Designing a minibinder for the sheet face of a Bacillota thioesterase

The surface this binder covers is a patch of beta strands and adjoining loops on a thioesterase domain-containing protein from Bacillota. The strands display a mix of hydrophobic and polar side chains, and the loops carry positive charges. The binder is a helical protein of 80 residues.

Target sequence: MSTLEEIKNNRIQQNRFMTYNFIELSTLEQDRAECRLTLRTESTNPYGMLHGGALYTLADCATGSAAHSDGRTYVTQNSSMSFLANIKEGTAVAVAAVVHRGRKTCLVNVNITNEATGKLLATGSFTFFCTSKE

Starting binder: GDDSESEAQEEAARQQFQQMIQAIADAKNATEDPELRAQLQQLLDRFDSVNPEQISVDEMFDFLDGLDDDEFDLLLDAMQ

Every structure and every effect of a sequence change described here is inferred by computation, and none is measured. Each design is made from, and compared with, the best one so far, called the template.

Q: Rate L64M, in the binder's helix 3, as a modification to its binding.

A: Harmful, by prediction, so the template stays. Met64 lies against target Thr105 and Phe129 just as Leu64 does, but the neighbouring binder Asp65 stops packing against Thr105. The longer, unbranched side chain may fit this spot less snugly.

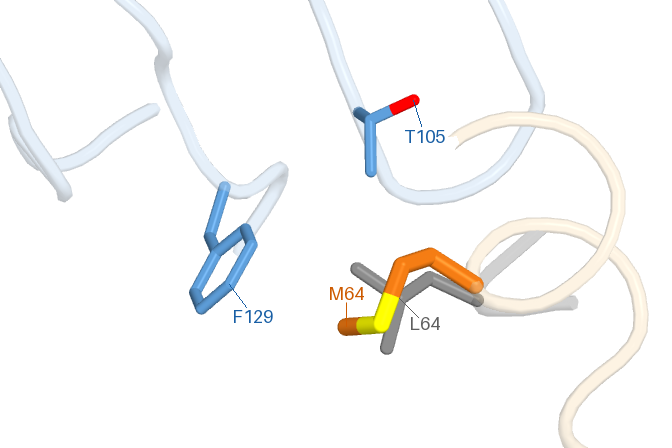
L64M beside target Thr105 and Phe129, with the old side chain gray, the new one orange and target residues blue. In every panel, a dashed line is a polar contact in that particular model; some don't hold up in repeat predictions, and the text doesn't count them.

Q: Which direction does the predicted affinity move with L75A, in helix 4?

A: Downward, and the change is dropped. Binder Leu75 only grazes target Phe129, and Ala75 makes no lasting contact. Binder Met79 also loses its contact with Phe129, which suggests that the leucine helps position the end of the helix.

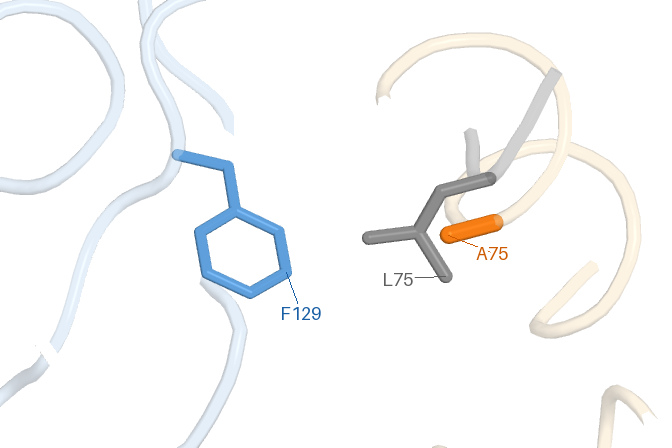
L75A with target Phe129.

Q: Predict the consequence of F61W, L64Q and L76W for target engagement.

A: Probably far weaker engagement, so none is kept. In the template, binder Phe61 rests on target His100, Thr105, Leu107 and Thr127, while binder Leu64 and Leu76 both meet target Phe129. The variant cannot be placed reliably. Extra bulk or a polar amide amid this packing could be responsible, but the effects cannot be separated.

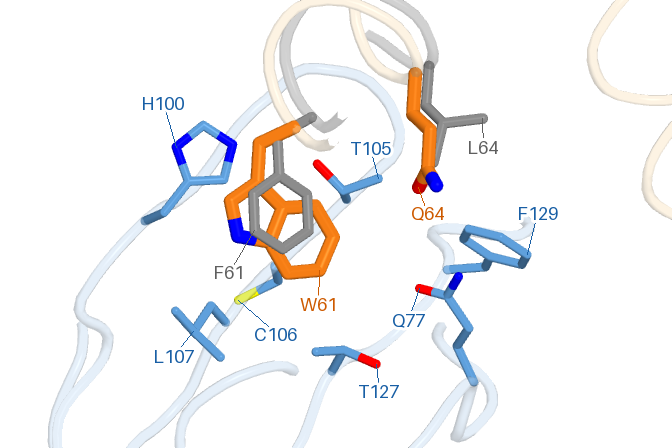
F61W and L64Q near target His100, Thr105, Leu107, Thr127 and Phe129.

Q: Rate Q16D, D65S and D69W as a modification to the binder.

A: Very harmful to predicted binding, and the template stays. Binder Gln16, in helix 1, touches target Asn78. Binder Asp65 hydrogen-bonds to target His100, Thr105 and the backbone from Arg103 to Thr105, and binder Asp69 forms salt bridges with target Arg103 and Lys104. No dependable bound structure emerges, plausibly because the acids facing this positive loop are gone.

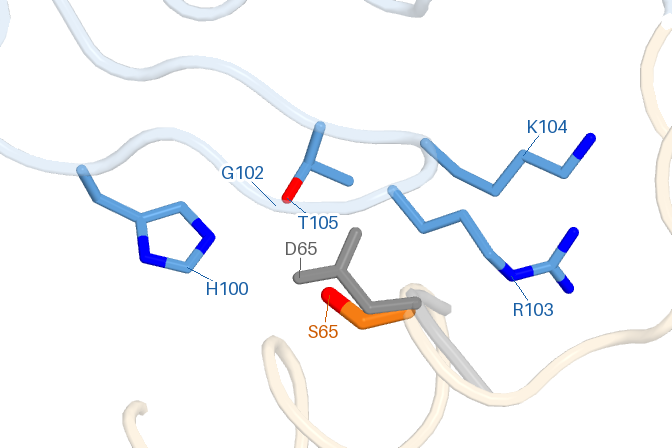
D65S laid onto the template's pose, with target His100 and Gly102 through Thr105.

Q: Which direction does the predicted affinity move with L36E, R46K and F72H?

A: Steeply downward, so all are discarded. Binder Leu36 and Arg46 sit in helix 2 without lasting target contacts, whereas Phe72, in helix 4, presses against target Lys104 and Phe129. The variant's placement is uncertain. A smaller, more polar ring may suit that spot poorly, though the helix 2 changes could also disturb the fold.

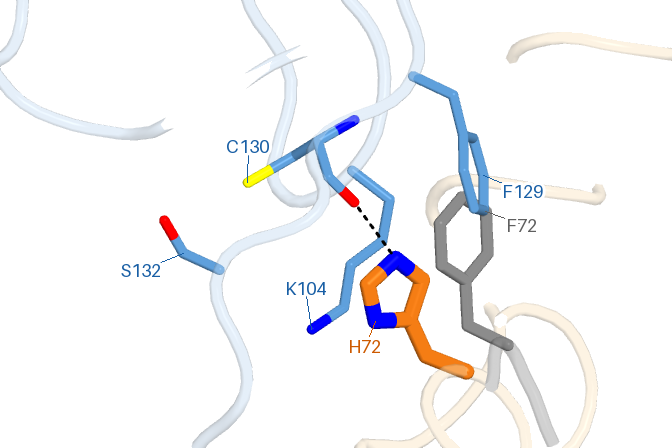
F72H near target Lys104 and Phe129.

Q: Predict the consequence of L67Q, D68N and F72Y for target engagement.

A: Probably much weaker engagement, and the template stands. In the binder's loop between helices 3 and 4, Leu67 makes a backbone hydrogen bond to target Arg103, and Asp68 brushes the same residue. Tyr72 adds a hydroxyl to the ring that meets target Lys104 and Phe129. With no trustworthy model of the complex, the cause remains open.

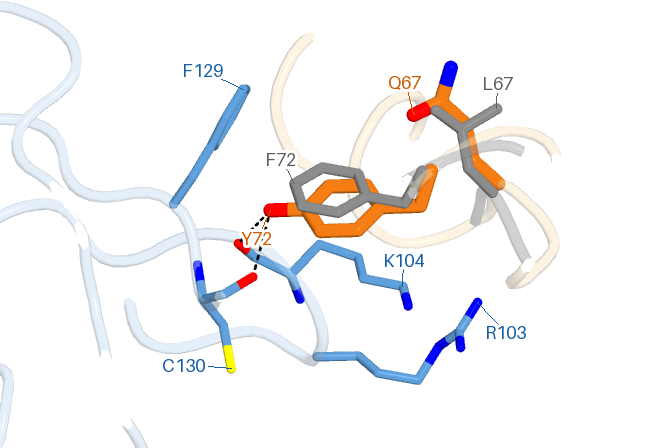
F72Y and L67Q near target Arg103, Lys104 and Phe129.

Q: Rate A12R, Q16F and D68A as a modification to the binder.

A: Beneficial to predicted binding, and this design becomes the template. In helix 1, Arg12 reaches target Ser80, where Ala12 has no stable contact. Phe16 keeps the glutamine's contact with target Asn78 and adds Gln77 and Phe129. Binder Ala68 skims target Arg103 as the aspartate does. An aromatic ring extending the cluster around Phe129 is an appealing explanation, but no design tests it alone.

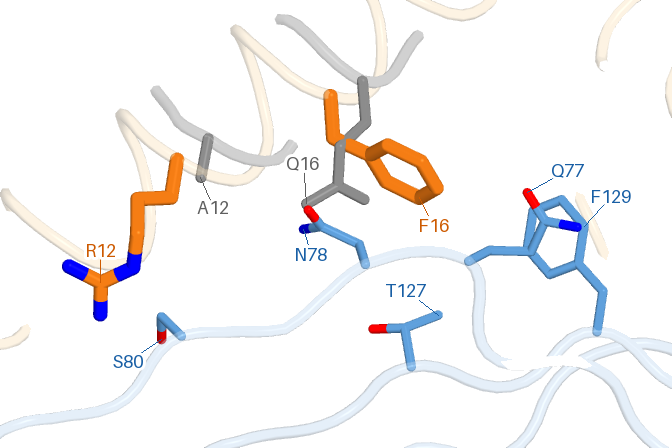
Q16F and A12R with target Gln77, Asn78, Ser80 and Phe129.

Q: Which direction does the predicted affinity move with F72K?

A: Sharply downward, so Phe72 stays. Its ring packs against target Lys104 and Phe129, and with lysine the binder finds no convincing position. This lone change shows that the site matters. The likely cost is lost hydrophobic packing, perhaps worsened by a positive charge beside Lys104.

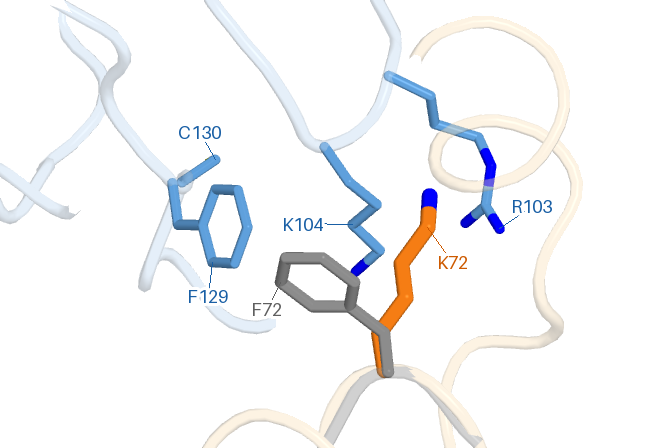
F72K laid onto the template's pose, near target Arg103, Lys104 and Phe129.

Q: Predict the consequence of L64H, F72V and L76I for target engagement.

A: Probably far weaker engagement, and nothing carries forward. All the original binder side chains here touch target Phe129, and the variant yields no reliable complex. Histidine adds polarity, valine removes bulk, and both valine and isoleucine branch close to the backbone, which helices tend to disfavor. Any of these could upset the fit.

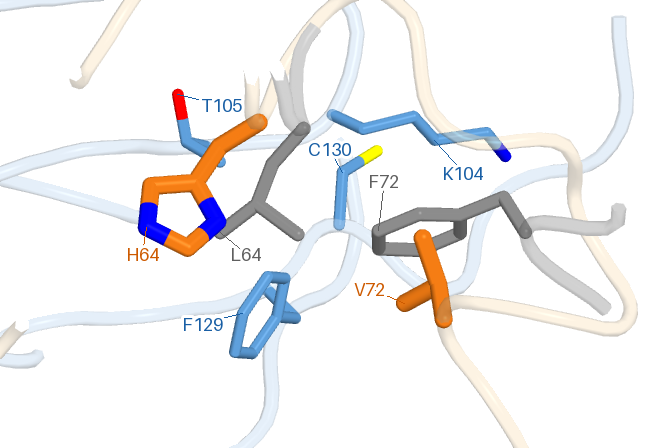
L64H and F72V near target Lys104, Thr105 and Phe129.

Q: Rate V57Q, in helix 3, as a modification to the binder's binding.

A: Beneficial, most likely, and Gln57 joins the template. Val57 has no persistent target contact, and the longer glutamine just reaches target Leu107. So light a touch hardly explains the gain. Glutamine's greater preference for helices may contribute.

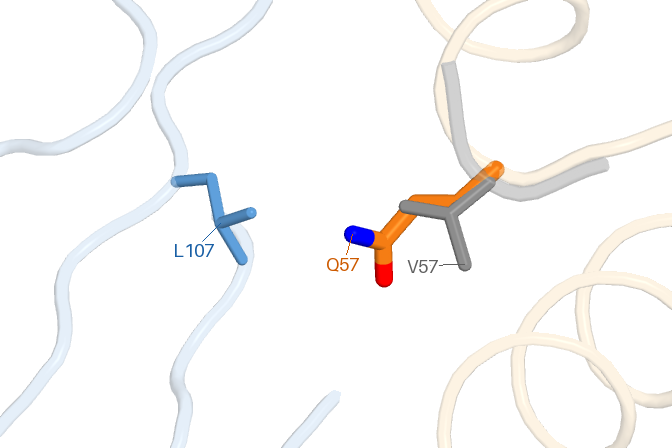
V57Q with target Leu107.

Q: Which direction does the predicted affinity move with F16Y, A68G and F72Y?

A: Far downward, leaving the template as it is. Binder Phe16 and Phe72 both lie against target Phe129, and binder Ala68 grazes target Arg103. The variant's bound position is unresolved. Hydroxyls can be costly to bury without partners, and glycine may loosen the loop, but no single change can be blamed.

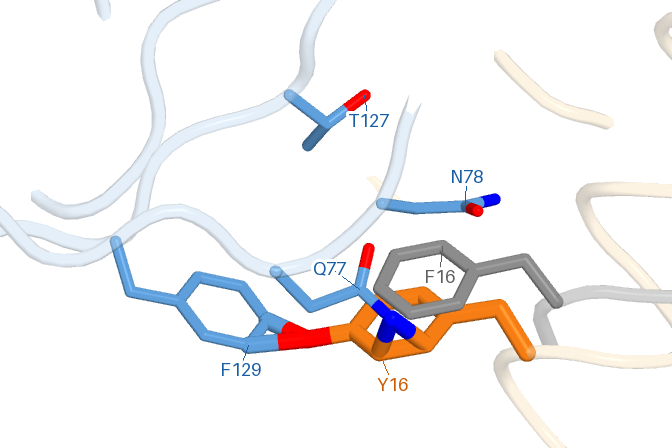
F16Y near target Gln77, Asn78, Thr127 and Phe129.

Q: Predict the consequence of F61R for target engagement.

A: Probably much weaker engagement, so Phe61 stays. Its ring covers target His100, Thr105, Leu107 and Thr127, and the arginine variant cannot be positioned with confidence. This patch seems to want a flat hydrophobic partner, which a flexible, charged side chain imitates poorly.

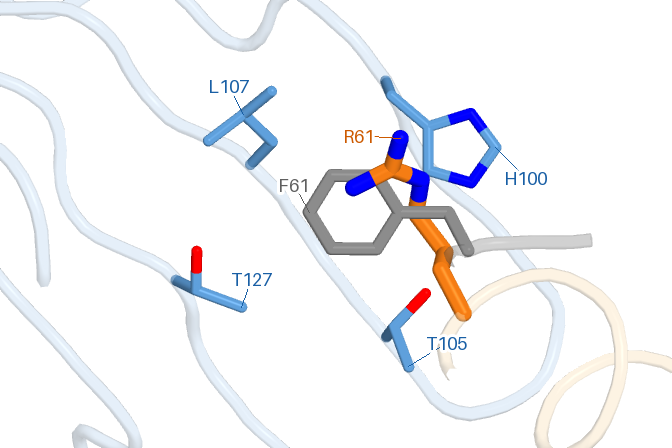
F61R with target His100, Thr105, Leu107 and Thr127.

Q: Rate D65H as a modification to the binder's binding.

A: Very harmful, most likely, and it is discarded. Binder Asp65 nestles against target Gly102 and hydrogen-bonds to His100, Thr105 and the loop backbone. With histidine, no credible complex is predicted. A compact carboxylate can accept hydrogen bonds from several directions, and a bulkier, mostly neutral ring probably cannot reproduce that arrangement.

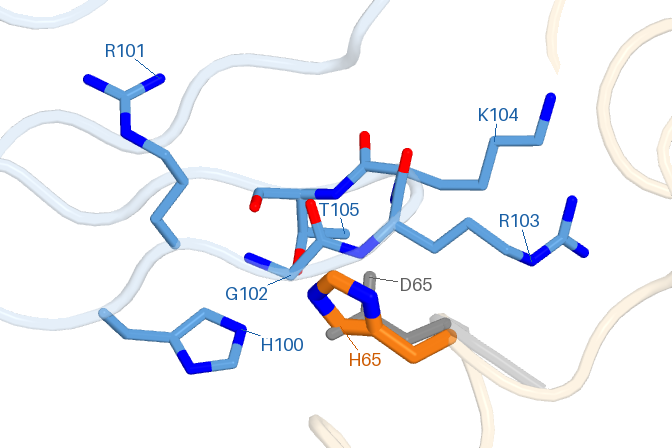
D65H laid onto the template's pose, with target His100 through Thr105.

Q: Which direction does the predicted affinity move with E10N, Q19S and M79L?

A: Upward, and all three enter the template. Binder positions 10 and 19, in helix 1, have no lasting target contact before or after. In helix 4, Met79 by now rests on target Gln77, and Leu79 meets target Phe129 instead. That hydrophobic pairing may help, although it is not tested alone. Binder Arg12 loses its contact with target Ser80, so that contact appears dispensable.

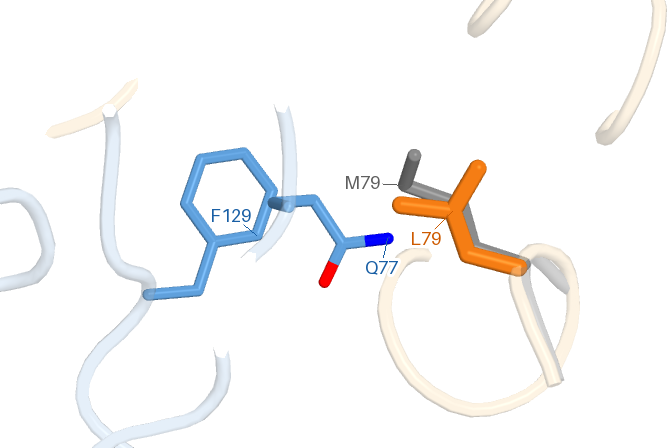
M79L with target Gln77 and Phe129.

Q: Predict the consequence of L76F for target engagement.

A: Probably weaker engagement, so Leu76 stays. Phe76 keeps the leucine's contacts with target Phe129 and Thr131 and adds target Val75, but binder Met20 loses touch with Phe129. The larger ring may gain its own contact at the expense of the surrounding fit.

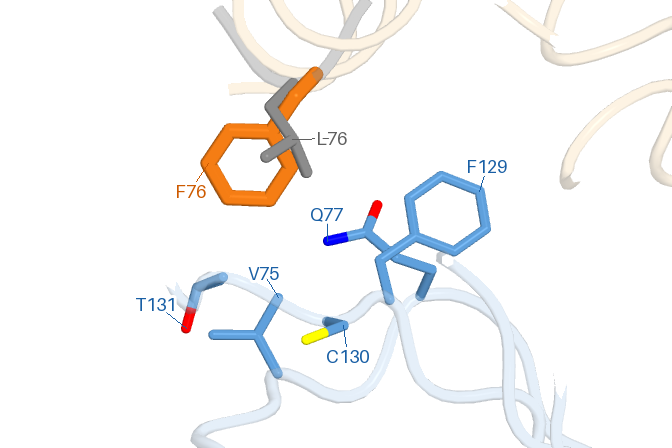
L76F with target Val75, Phe129 and Thr131.

Q: Rate F61R, now on the updated template, as a modification to the binder's binding.

A: Very harmful again, by prediction, and Phe61 is retained. This time the contacts can be read: binder Arg61 touches only target His100, giving up Thr105, Leu107 and Thr127. That supports the idea that the ring's value lies in covering the whole patch.

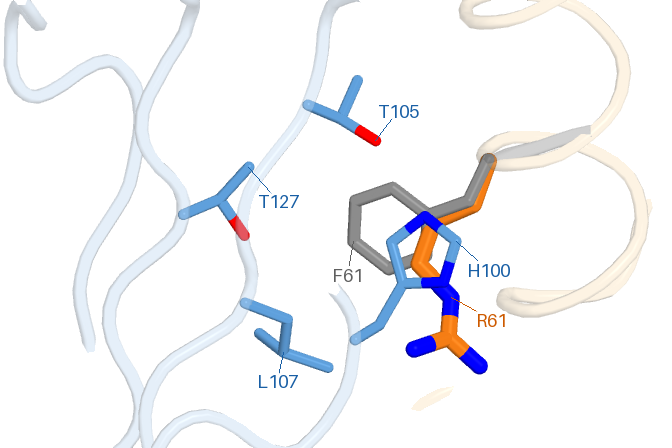
F61R on the updated template, with target His100, Thr105, Leu107 and Thr127.

Q: Which direction does the predicted affinity move with S6R?

A: Nowhere to speak of, and the template stays put. Binder position 6 lies early in helix 1, where neither serine nor arginine makes a sustained target contact, so the added charge presumably has little to act on.

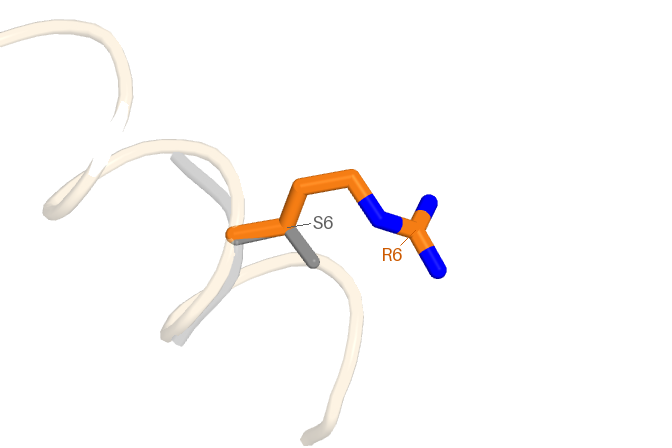
S6R, with no target residue close enough to be drawn.

Q: Predict the consequence of S4A, E32K and Q42E for target engagement.

A: Probably no real change in engagement, and none is adopted. These binder positions lie in helix 1, a loop and helix 2, and none holds a contact with the target before or after. Even a charge reversal seems tolerated in this combination.

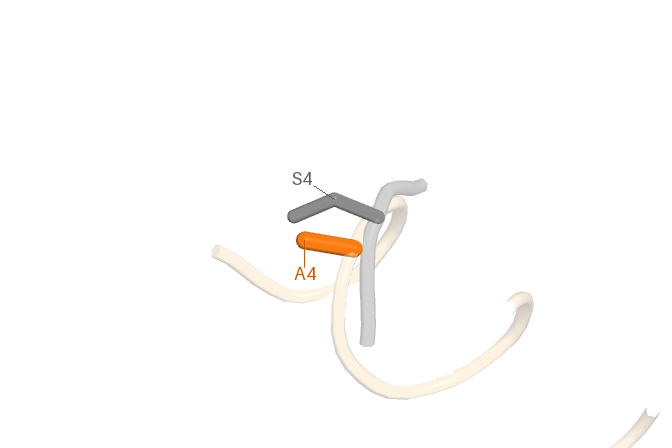
S4A, with no target residue near enough to appear.

Q: Rate F61W, D65E and D73Q as a modification to the binder.

A: Very harmful to predicted binding, so the template stands. Binder Trp61 covers the same target residues as Phe61. Binder Glu65 still bonds to the target loop but loses the aspartate's hydrogen bond to His100, and Gln73 gives up the salt bridge from Asp73 to target Lys133. The backbone hydrogen bond of binder Leu67 shifts from target Arg103 to Lys104, and binder Phe16 gains target Thr127. The longer acid may shift the fit at the loop, but the changes cannot be judged separately.

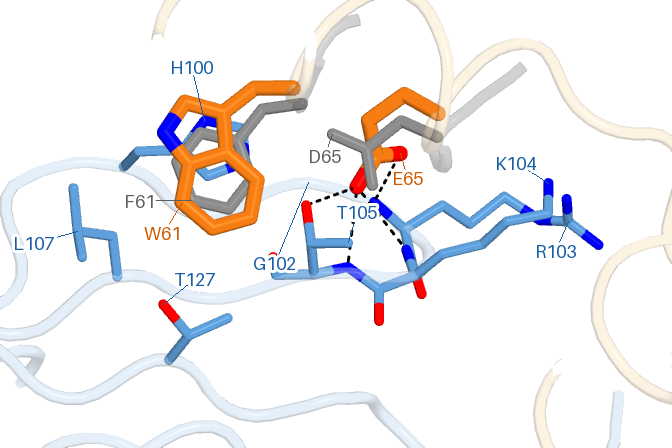
D65E and F61W with target His100, Gly102 through Thr105, Leu107 and Thr127.

The best design overall carries E10N, A12R, Q16F, Q19S, V57Q, D68A and M79L. It is predicted to bind far better than the start, and its interface is modelled with confidence.

Final binder: GDDSESEAQNERARQFFQSMIQAIADAKNATEDPELRAQLQQLLDRFDSVNPEQISQDEMFDFLDGLADDEFDLLLDALQ

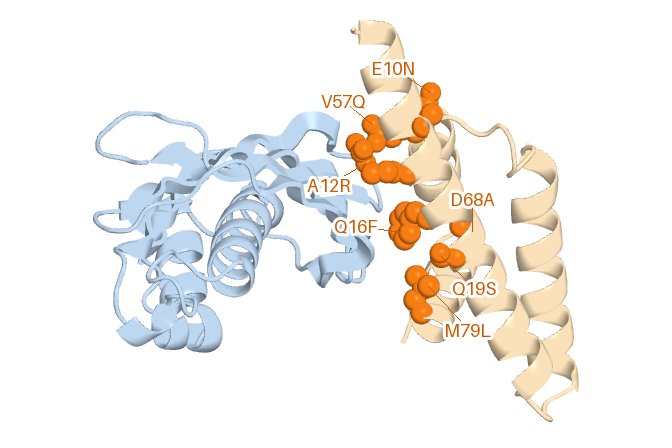
The whole final complex, with the target pale blue, the binder pale orange and side chains that differ from the start as orange spheres.

The predictions favor a hydrophobic cluster around target Phe129, made of binder Phe16, Met20, Leu64, Phe72, Leu76 and Leu79. Leucine is preferred to methionine at 64 and to phenylalanine at 76, and Leu75 is worth keeping despite its faint contact. Phe16 and Leu79 arrive alongside other changes, so their individual value is less certain. Next to this cluster, the predictions favor Phe61 over target His100, Thr105, Leu107 and Thr127, with Gln57 at the rim.

At the target's positive loops they favor short acids: binder Asp65 for the hydrogen bonds to His100, Thr105 and the backbone, Asp69 for Arg103 and Lys104, and Asp73 for Lys133. Only Asp65 is tested alone.

They argue most clearly against arginine at binder position 61, histidine at 65 and lysine at 72, and every design that replaces Phe61, Asp65 or Phe72 is predicted to bind far more weakly. Extra bulk does not reliably help, and the changes tried at positions 4, 6, 32 and 42, away from the interface, make little predicted difference.